Reading substitutions in a minibinder against a Streptomyces anti-anti-sigma factor

The target, an anti-anti-sigma factor from Streptomyces: MSSSPRSPALLVHQYARNESWVVAAEGELDAETLAPLKQALEEAAAIREIVVFDASAVPFADSSTLNLLLQIHRRTTLRIAGAQPQLLRVLEITGADLALALFPNLTDACKAPAS

The starting binder, 94 residues long: SIFLVKQLEALFEEIISKFAKGEEGIDLDKLKKEFKDIVEELFKASPDVAKEAISGFFGGMIKFNLQKPEKVNDDYDKLFLGLVDIVVELDRQN

Folding the sequences together gives this model.
Amino acid sequence: MSSSPRSPALLVHQYARNESWVVAAEGELDAETLAPLKQALEEAAAIREIVVFDASAVPFADSSTLNLLLQIHRRTTLRIAGAQPQLLRVLEITGADLALALFPNLTDACKAPAS
Amino acid sequence: SIFLVKQLEALFEEIISKFAKGEEGIDLDKLKKEFKDIVEELFKASPDVAKEAISGFFGGMIKFNLQKPEKVNDDYDKLFLGLVDIVVELDRQN
């Protein structure tokens, strides 16, 4: 069996839920793993007025992740669902939780009014 | 503690002024060191005040990012990331 000490694998997938477009990531987010998520969010932002980032399977995120979320927020309405405690701490320390639309779970993020 | 908060506010205004006017040759390392020195002292004096002041500082930088995207260049991004890294590290220490 493989004994690779580390795999920076980040799984990203997208789908429609009701009238929302969901981009979900699974794994740790940093400058080395961020590219698939960046590409998915940029593509979604180009076509969707509302994009939901499902962060519920992201146990770690760094400052490069925060910068990406702010860049997407400028281009479209970005909702963040299910941020785990570590990401929430980064958002709280920086006050970004006041600028970004945070929801406790995906259901809430997908139900919120568009206006 | 009030003096340190005013120093942090002055640093914020200096940073925003430099980027708003398109200043060239901004010394990012100097700005990061000034920020680090102020917030380290502020955390020693009052952690609760430090957290509120730091949140306000980043709130202002985020607001500038969103409202003046044409003034947000690679140096602004590098500065923002460096300042976030400083605060994350200070939080782990405290």

The site spans two mostly helical stretches of the target, S63 to R74 and R89 to A99, where nonpolar side chains such as L66, L70 and I93 lie among polar and charged ones. The binder meets it mainly with helix 3, which includes positions 51 to 66, and helix 4, which includes 77 to 91. All structures and outcomes here come from computed predictions, not measurements. Each mutant is made from the current lead, initially the starting binder, and compared with it.

Binder F58 rests against target T94, while binder D91 forms a salt bridge with target R89 and touches I93. What is the predicted binding outcome of F58->H with D91->E? A reduction. The mutant has no reliably modelled pose, so contacts cannot show which substitution is responsible.

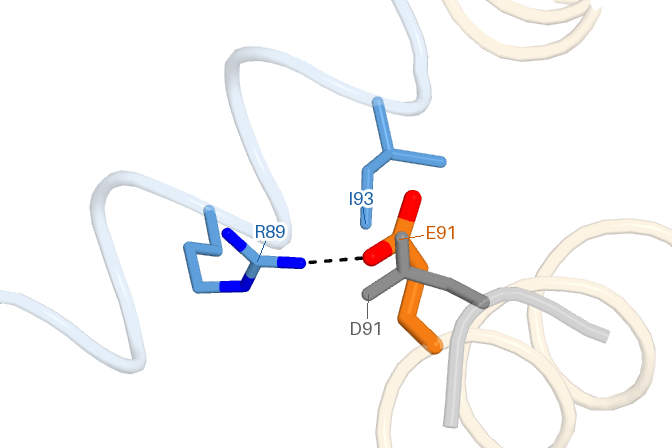
D91->E beside target R89 and I93, with the old side chain gray, the new one orange and target residues blue. These views use one predicted model apiece and draw its polar contacts as dashes; the text counts only contacts that most of the models share.

Binder I62 lies against target L70 and A96, and binder L81 against target S63. What verdict describes the expected binding consequence of I62->S with L81->K? Decline. No dependable pose emerges, though trading two hydrophobic side chains for polar ones plausibly costs packing.

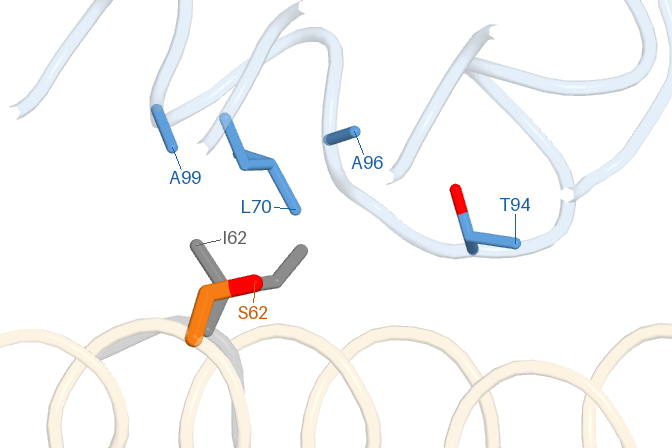
I62->S, laid onto the earlier design's pose, near target L70, T94, A96 and A99.

Binder S55 only grazes target I93, T94 and G95. For predicted binding, is S55->R an upgrade or a downgrade? A large upgrade, and this mutant becomes the current lead. The arginine hydrogen-bonds to the backbone of target E92, lies against G95 and forms a salt bridge with D97. Its length and positive charge probably engage partners beyond serine's reach.

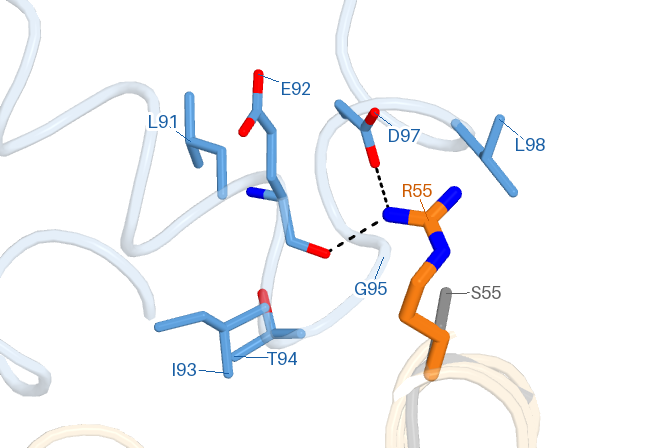
S55->R with target E92, G95 and D97.

Binder R55 now holds those contacts, and binder V84 sits against target S63 and T94. Would R55->Y with V84->S hurt the modelled grip? Yes, severely. Tyrosine touches target G95 and L98 but loses the hydrogen bond and salt bridge, while serine scarcely reaches the target. Either loss could matter.

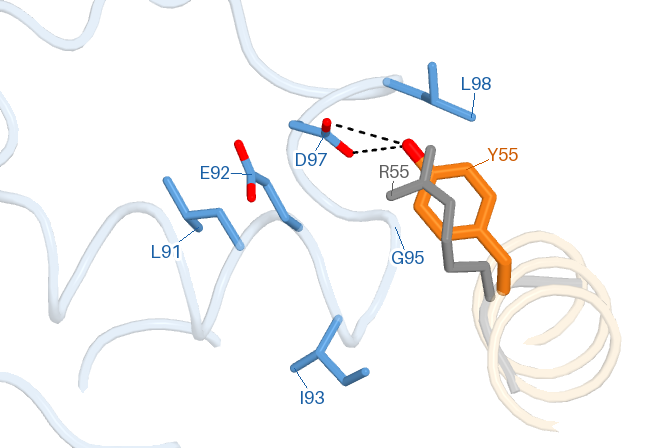
R55->Y with target E92, G95, D97 and L98.

Binder F58 still leans on target T94. What is the predicted outcome of F58->Y alone? A large reduction, with no trustworthy pose. Tyrosine adds only a hydroxyl, which suggests that this spot lacks room or a partner for a polar group.

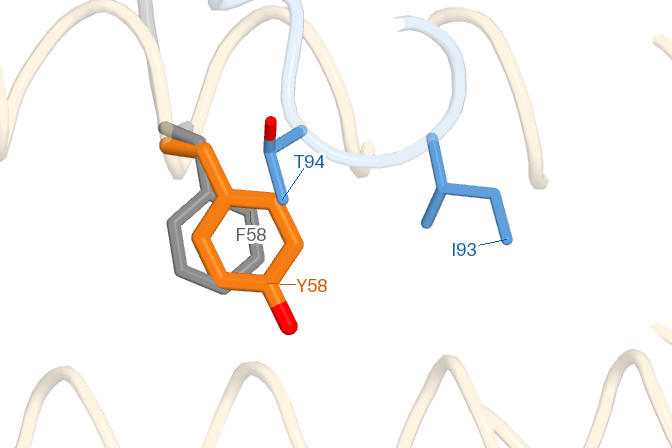
F58->Y beside target I93 and T94.

Binder D77 brushes target N67 and Q71, and binder D91 pairs with target R89. In brief, what should D77->E with D91->L do to computed binding? Cause a steep decline. E77 gains a hydrogen bond to target Q71, while L91 keeps contact with target I93 but forfeits the salt bridge. The lost charge pair is a plausible cause, though neither substitution is tested alone.

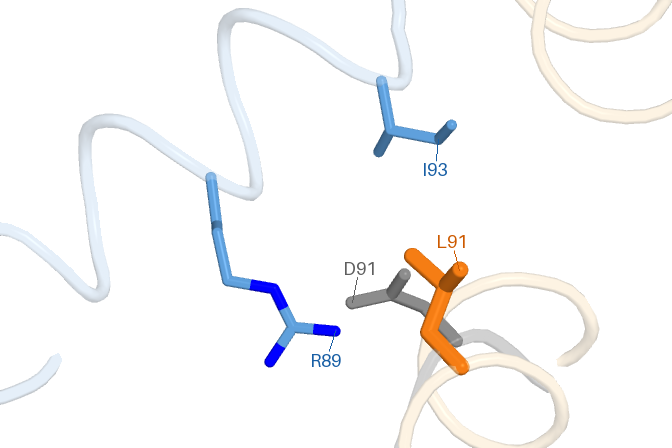
D91->L beside target R89 and I93.

Binder K51 sits near the similarly positive target R89, and binder F58 meets target T94. Is K51->R with F58->L a predicted upgrade or downgrade? An upgrade, and both join R55 in the current lead. R51 remains near the like charge and L58 still touches target T94, which gains a backbone hydrogen bond with binder G59 and contact with binder I62. Binder R55 also reaches target L98. The smaller leucine may let helix 3 settle closer, but the credit belongs to the pair.

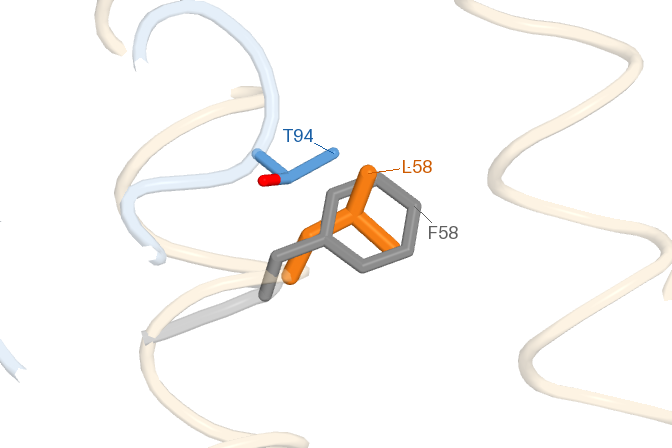
F58->L beside target T94.

Binder R51 neighbors target R89, and binder D77 skims target N67 and Q71. Would R51->K with D77->P hurt the grip? Yes, binding is predicted to weaken. The contacts hardly change and do not explain it. Proline may disturb helix 4, or the return to lysine may matter.

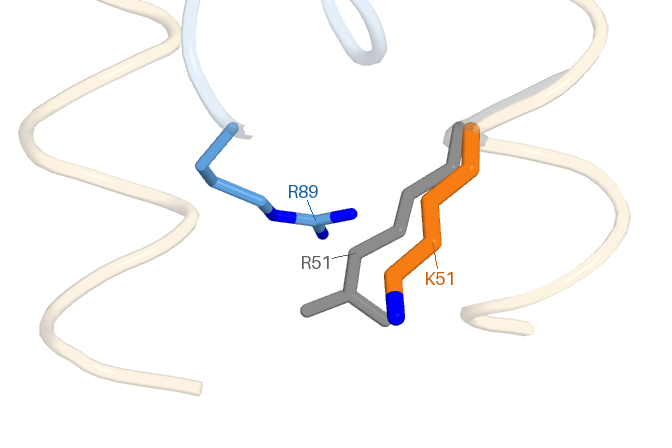
R51->K beside target R89.

Binder D77 still makes only glancing contact with target N67 and Q71. What is the expected binding outcome of D77->Y? A reduction. Tyrosine rests on target N67 and hydrogen-bonds to R74, gains that leave the result unexplained. Added contacts need not make a better design.

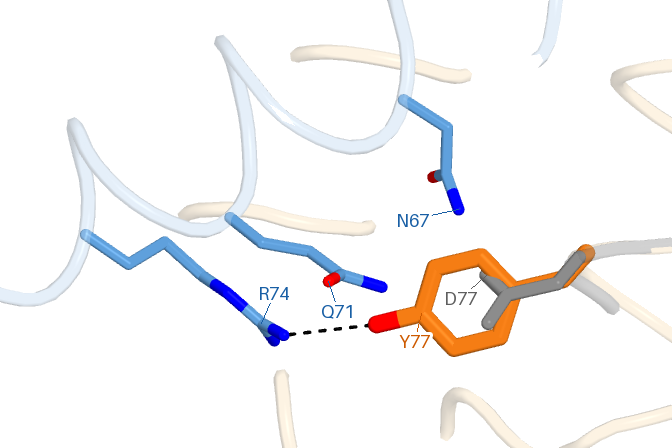
D77->Y with target N67, Q71 and R74.

Binder F80 covers target L66 and L70. How would you sum up the predicted consequence of F80->V? A sharp decline. Valine keeps no consistent target contact, and the binder's own L66 loses touch with target H73. The short side chain probably cannot reach the hydrophobic patch.

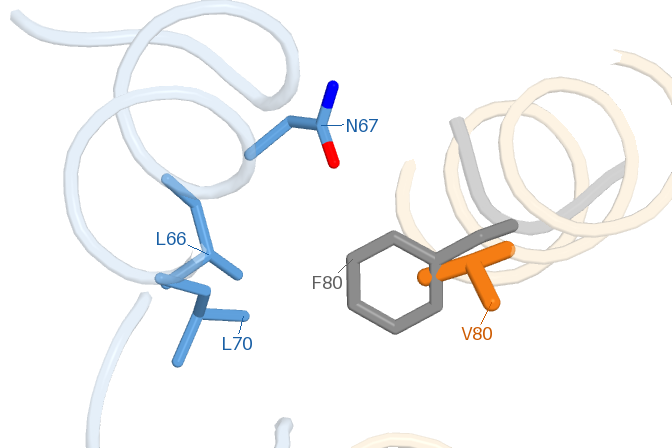
F80->V with target L66, N67 and L70.

Binder L58 touches target T94, and binder F80 that same leucine patch. For modelled binding, is L58->H with F80->Q an upgrade or a downgrade? A large downgrade. Histidine still meets target T94, but glutamine only grazes L70. Lost hydrophobic packing would fit the valine result, although histidine may contribute.

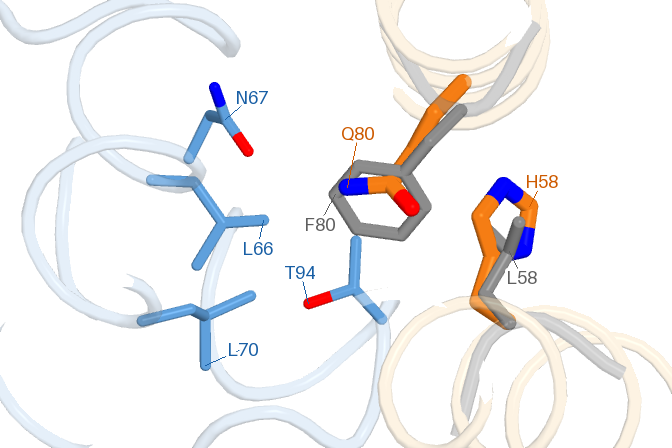
F80->Q and L58->H with target L66, N67, L70 and T94.

Would L58->A, shrinking the binder side chain against target T94, hurt the grip? No, predicted binding holds about steady, and the current lead keeps leucine. Alanine still touches T94, so bulk appears unnecessary here.

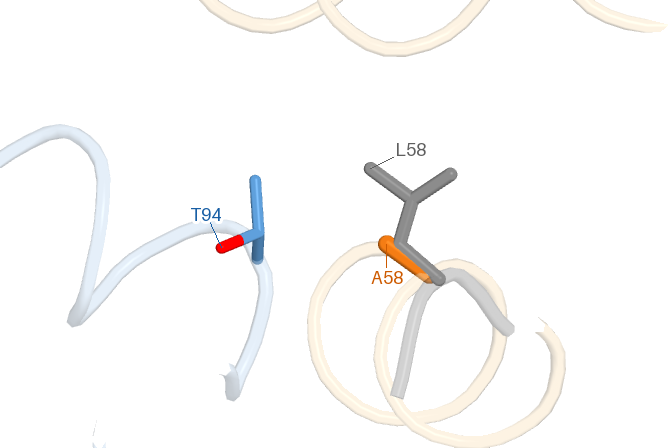
L58->A beside target T94.

Binder R55 engages target E92, G95, D97 and L98, and binder D91 engages target R89 and I93. What is the predicted outcome of R55->L with D91->Y? A large reduction. Tyrosine stays against target I93, but leucine makes little contact. Both salt bridges and the hydrogen bond to target E92 vanish, which likely explains the drop.

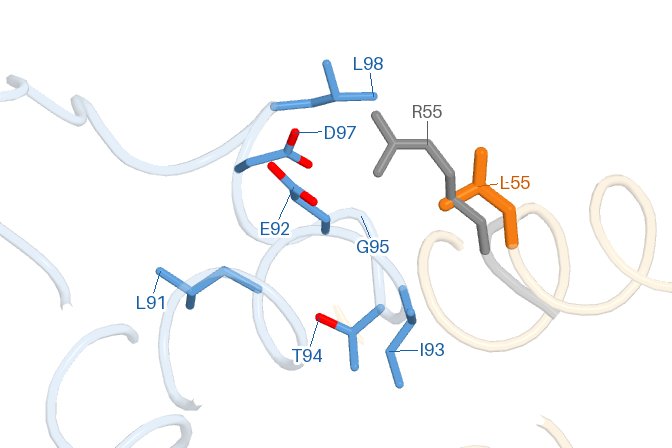
R55->L with target E92, G95, D97 and L98.

Binder L81 rests on target S63 and N67. What verdict describes the computed binding consequence of L81->I? Improvement. Isoleucine enters the current lead, keeping both contacts and adding target S64, while binder D77 now hydrogen-bonds to target N67 and Q71. Branching nearer the backbone may seat this part of helix 4 more snugly.

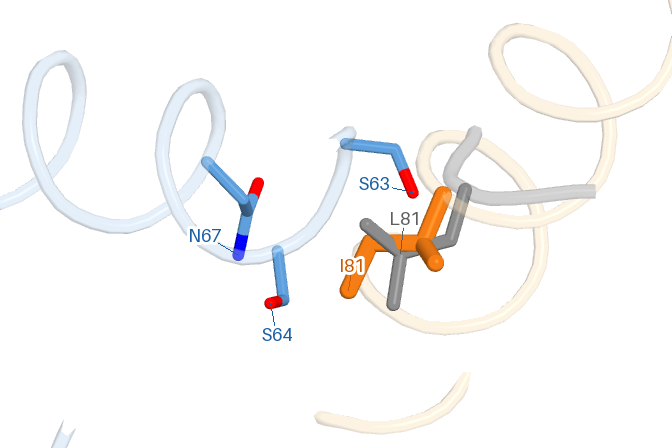
L81->I with target S63, S64 and N67.

Binder V87 lies against target I93. Is V87->A a predicted upgrade or downgrade? Neither; it is a sideways move, and valine stays. Alanine hardly reaches I93, suggesting that this contact contributes little.

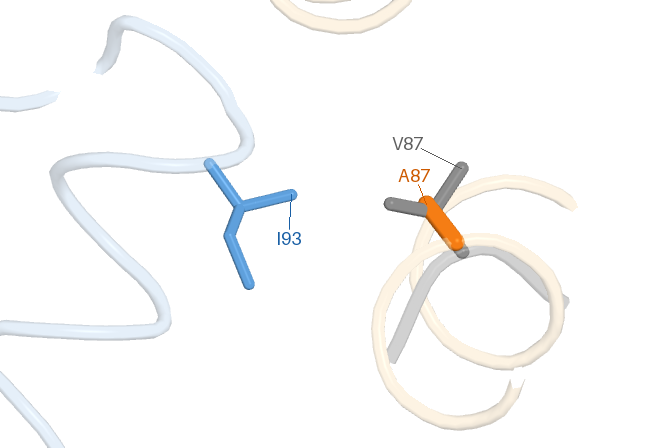
V87->A beside target I93.

Binder R55 and D91 pair with target D97 and R89, respectively. Would R55->M with D91->I hurt the grip? Yes, binding is expected to weaken. Methionine touches target G95 and isoleucine touches I93, but such nonpolar contact apparently cannot replace the missing charge pairs.

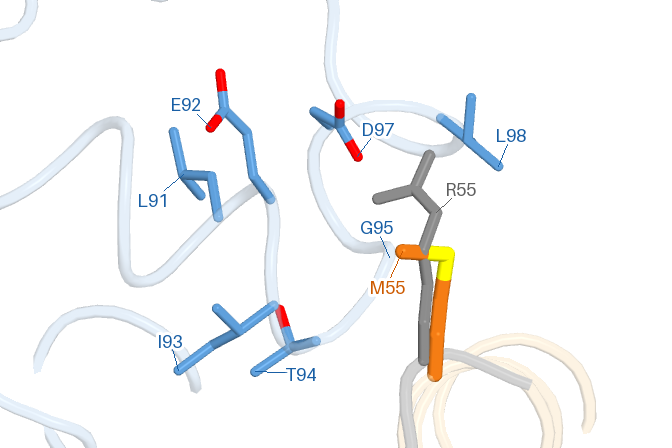
R55->M with target E92, G95, D97 and L98.

The best design overall carries K51->R, S55->R, F58->L and L81->I, and is predicted to bind far better than the starting binder, with a confidently modelled interface.

Its sequence: SIFLVKQLEALFEEIISKFAKGEEGIDLDKLKKEFKDIVEELFKASPDVAREAIRGFLGGMIKFNLQKPEKVNDDYDKLFIGLVDIVVELDRQN

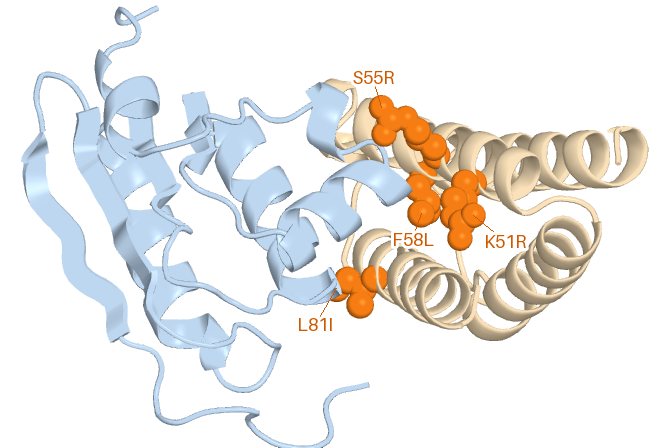
The final complex, with the target pale blue, the binder pale orange and side chains that differ from the start as orange spheres.

Against this target, the predictions favor hydrophobic packing flanked by complementary charges. The clearest preferences are arginine at binder position 55, reaching target D97 and the E92 backbone, and a large nonpolar side chain, phenylalanine, at binder 80 over target L66 and L70. Isoleucine is preferred to leucine at binder 81, and binder 58 suits a modest nonpolar residue such as leucine or alanine. Binder 87 also tolerates alanine.

The predictions also favor keeping binder D91 opposite target R89, along with binder I62 and R51, although these positions change only alongside others. Binder D77 fares better than every mutant that replaces it. What the predictions discourage in the binder is removing the charges at 55 and 91, shrinking 80 or making it polar, and placing a polar ring at 58.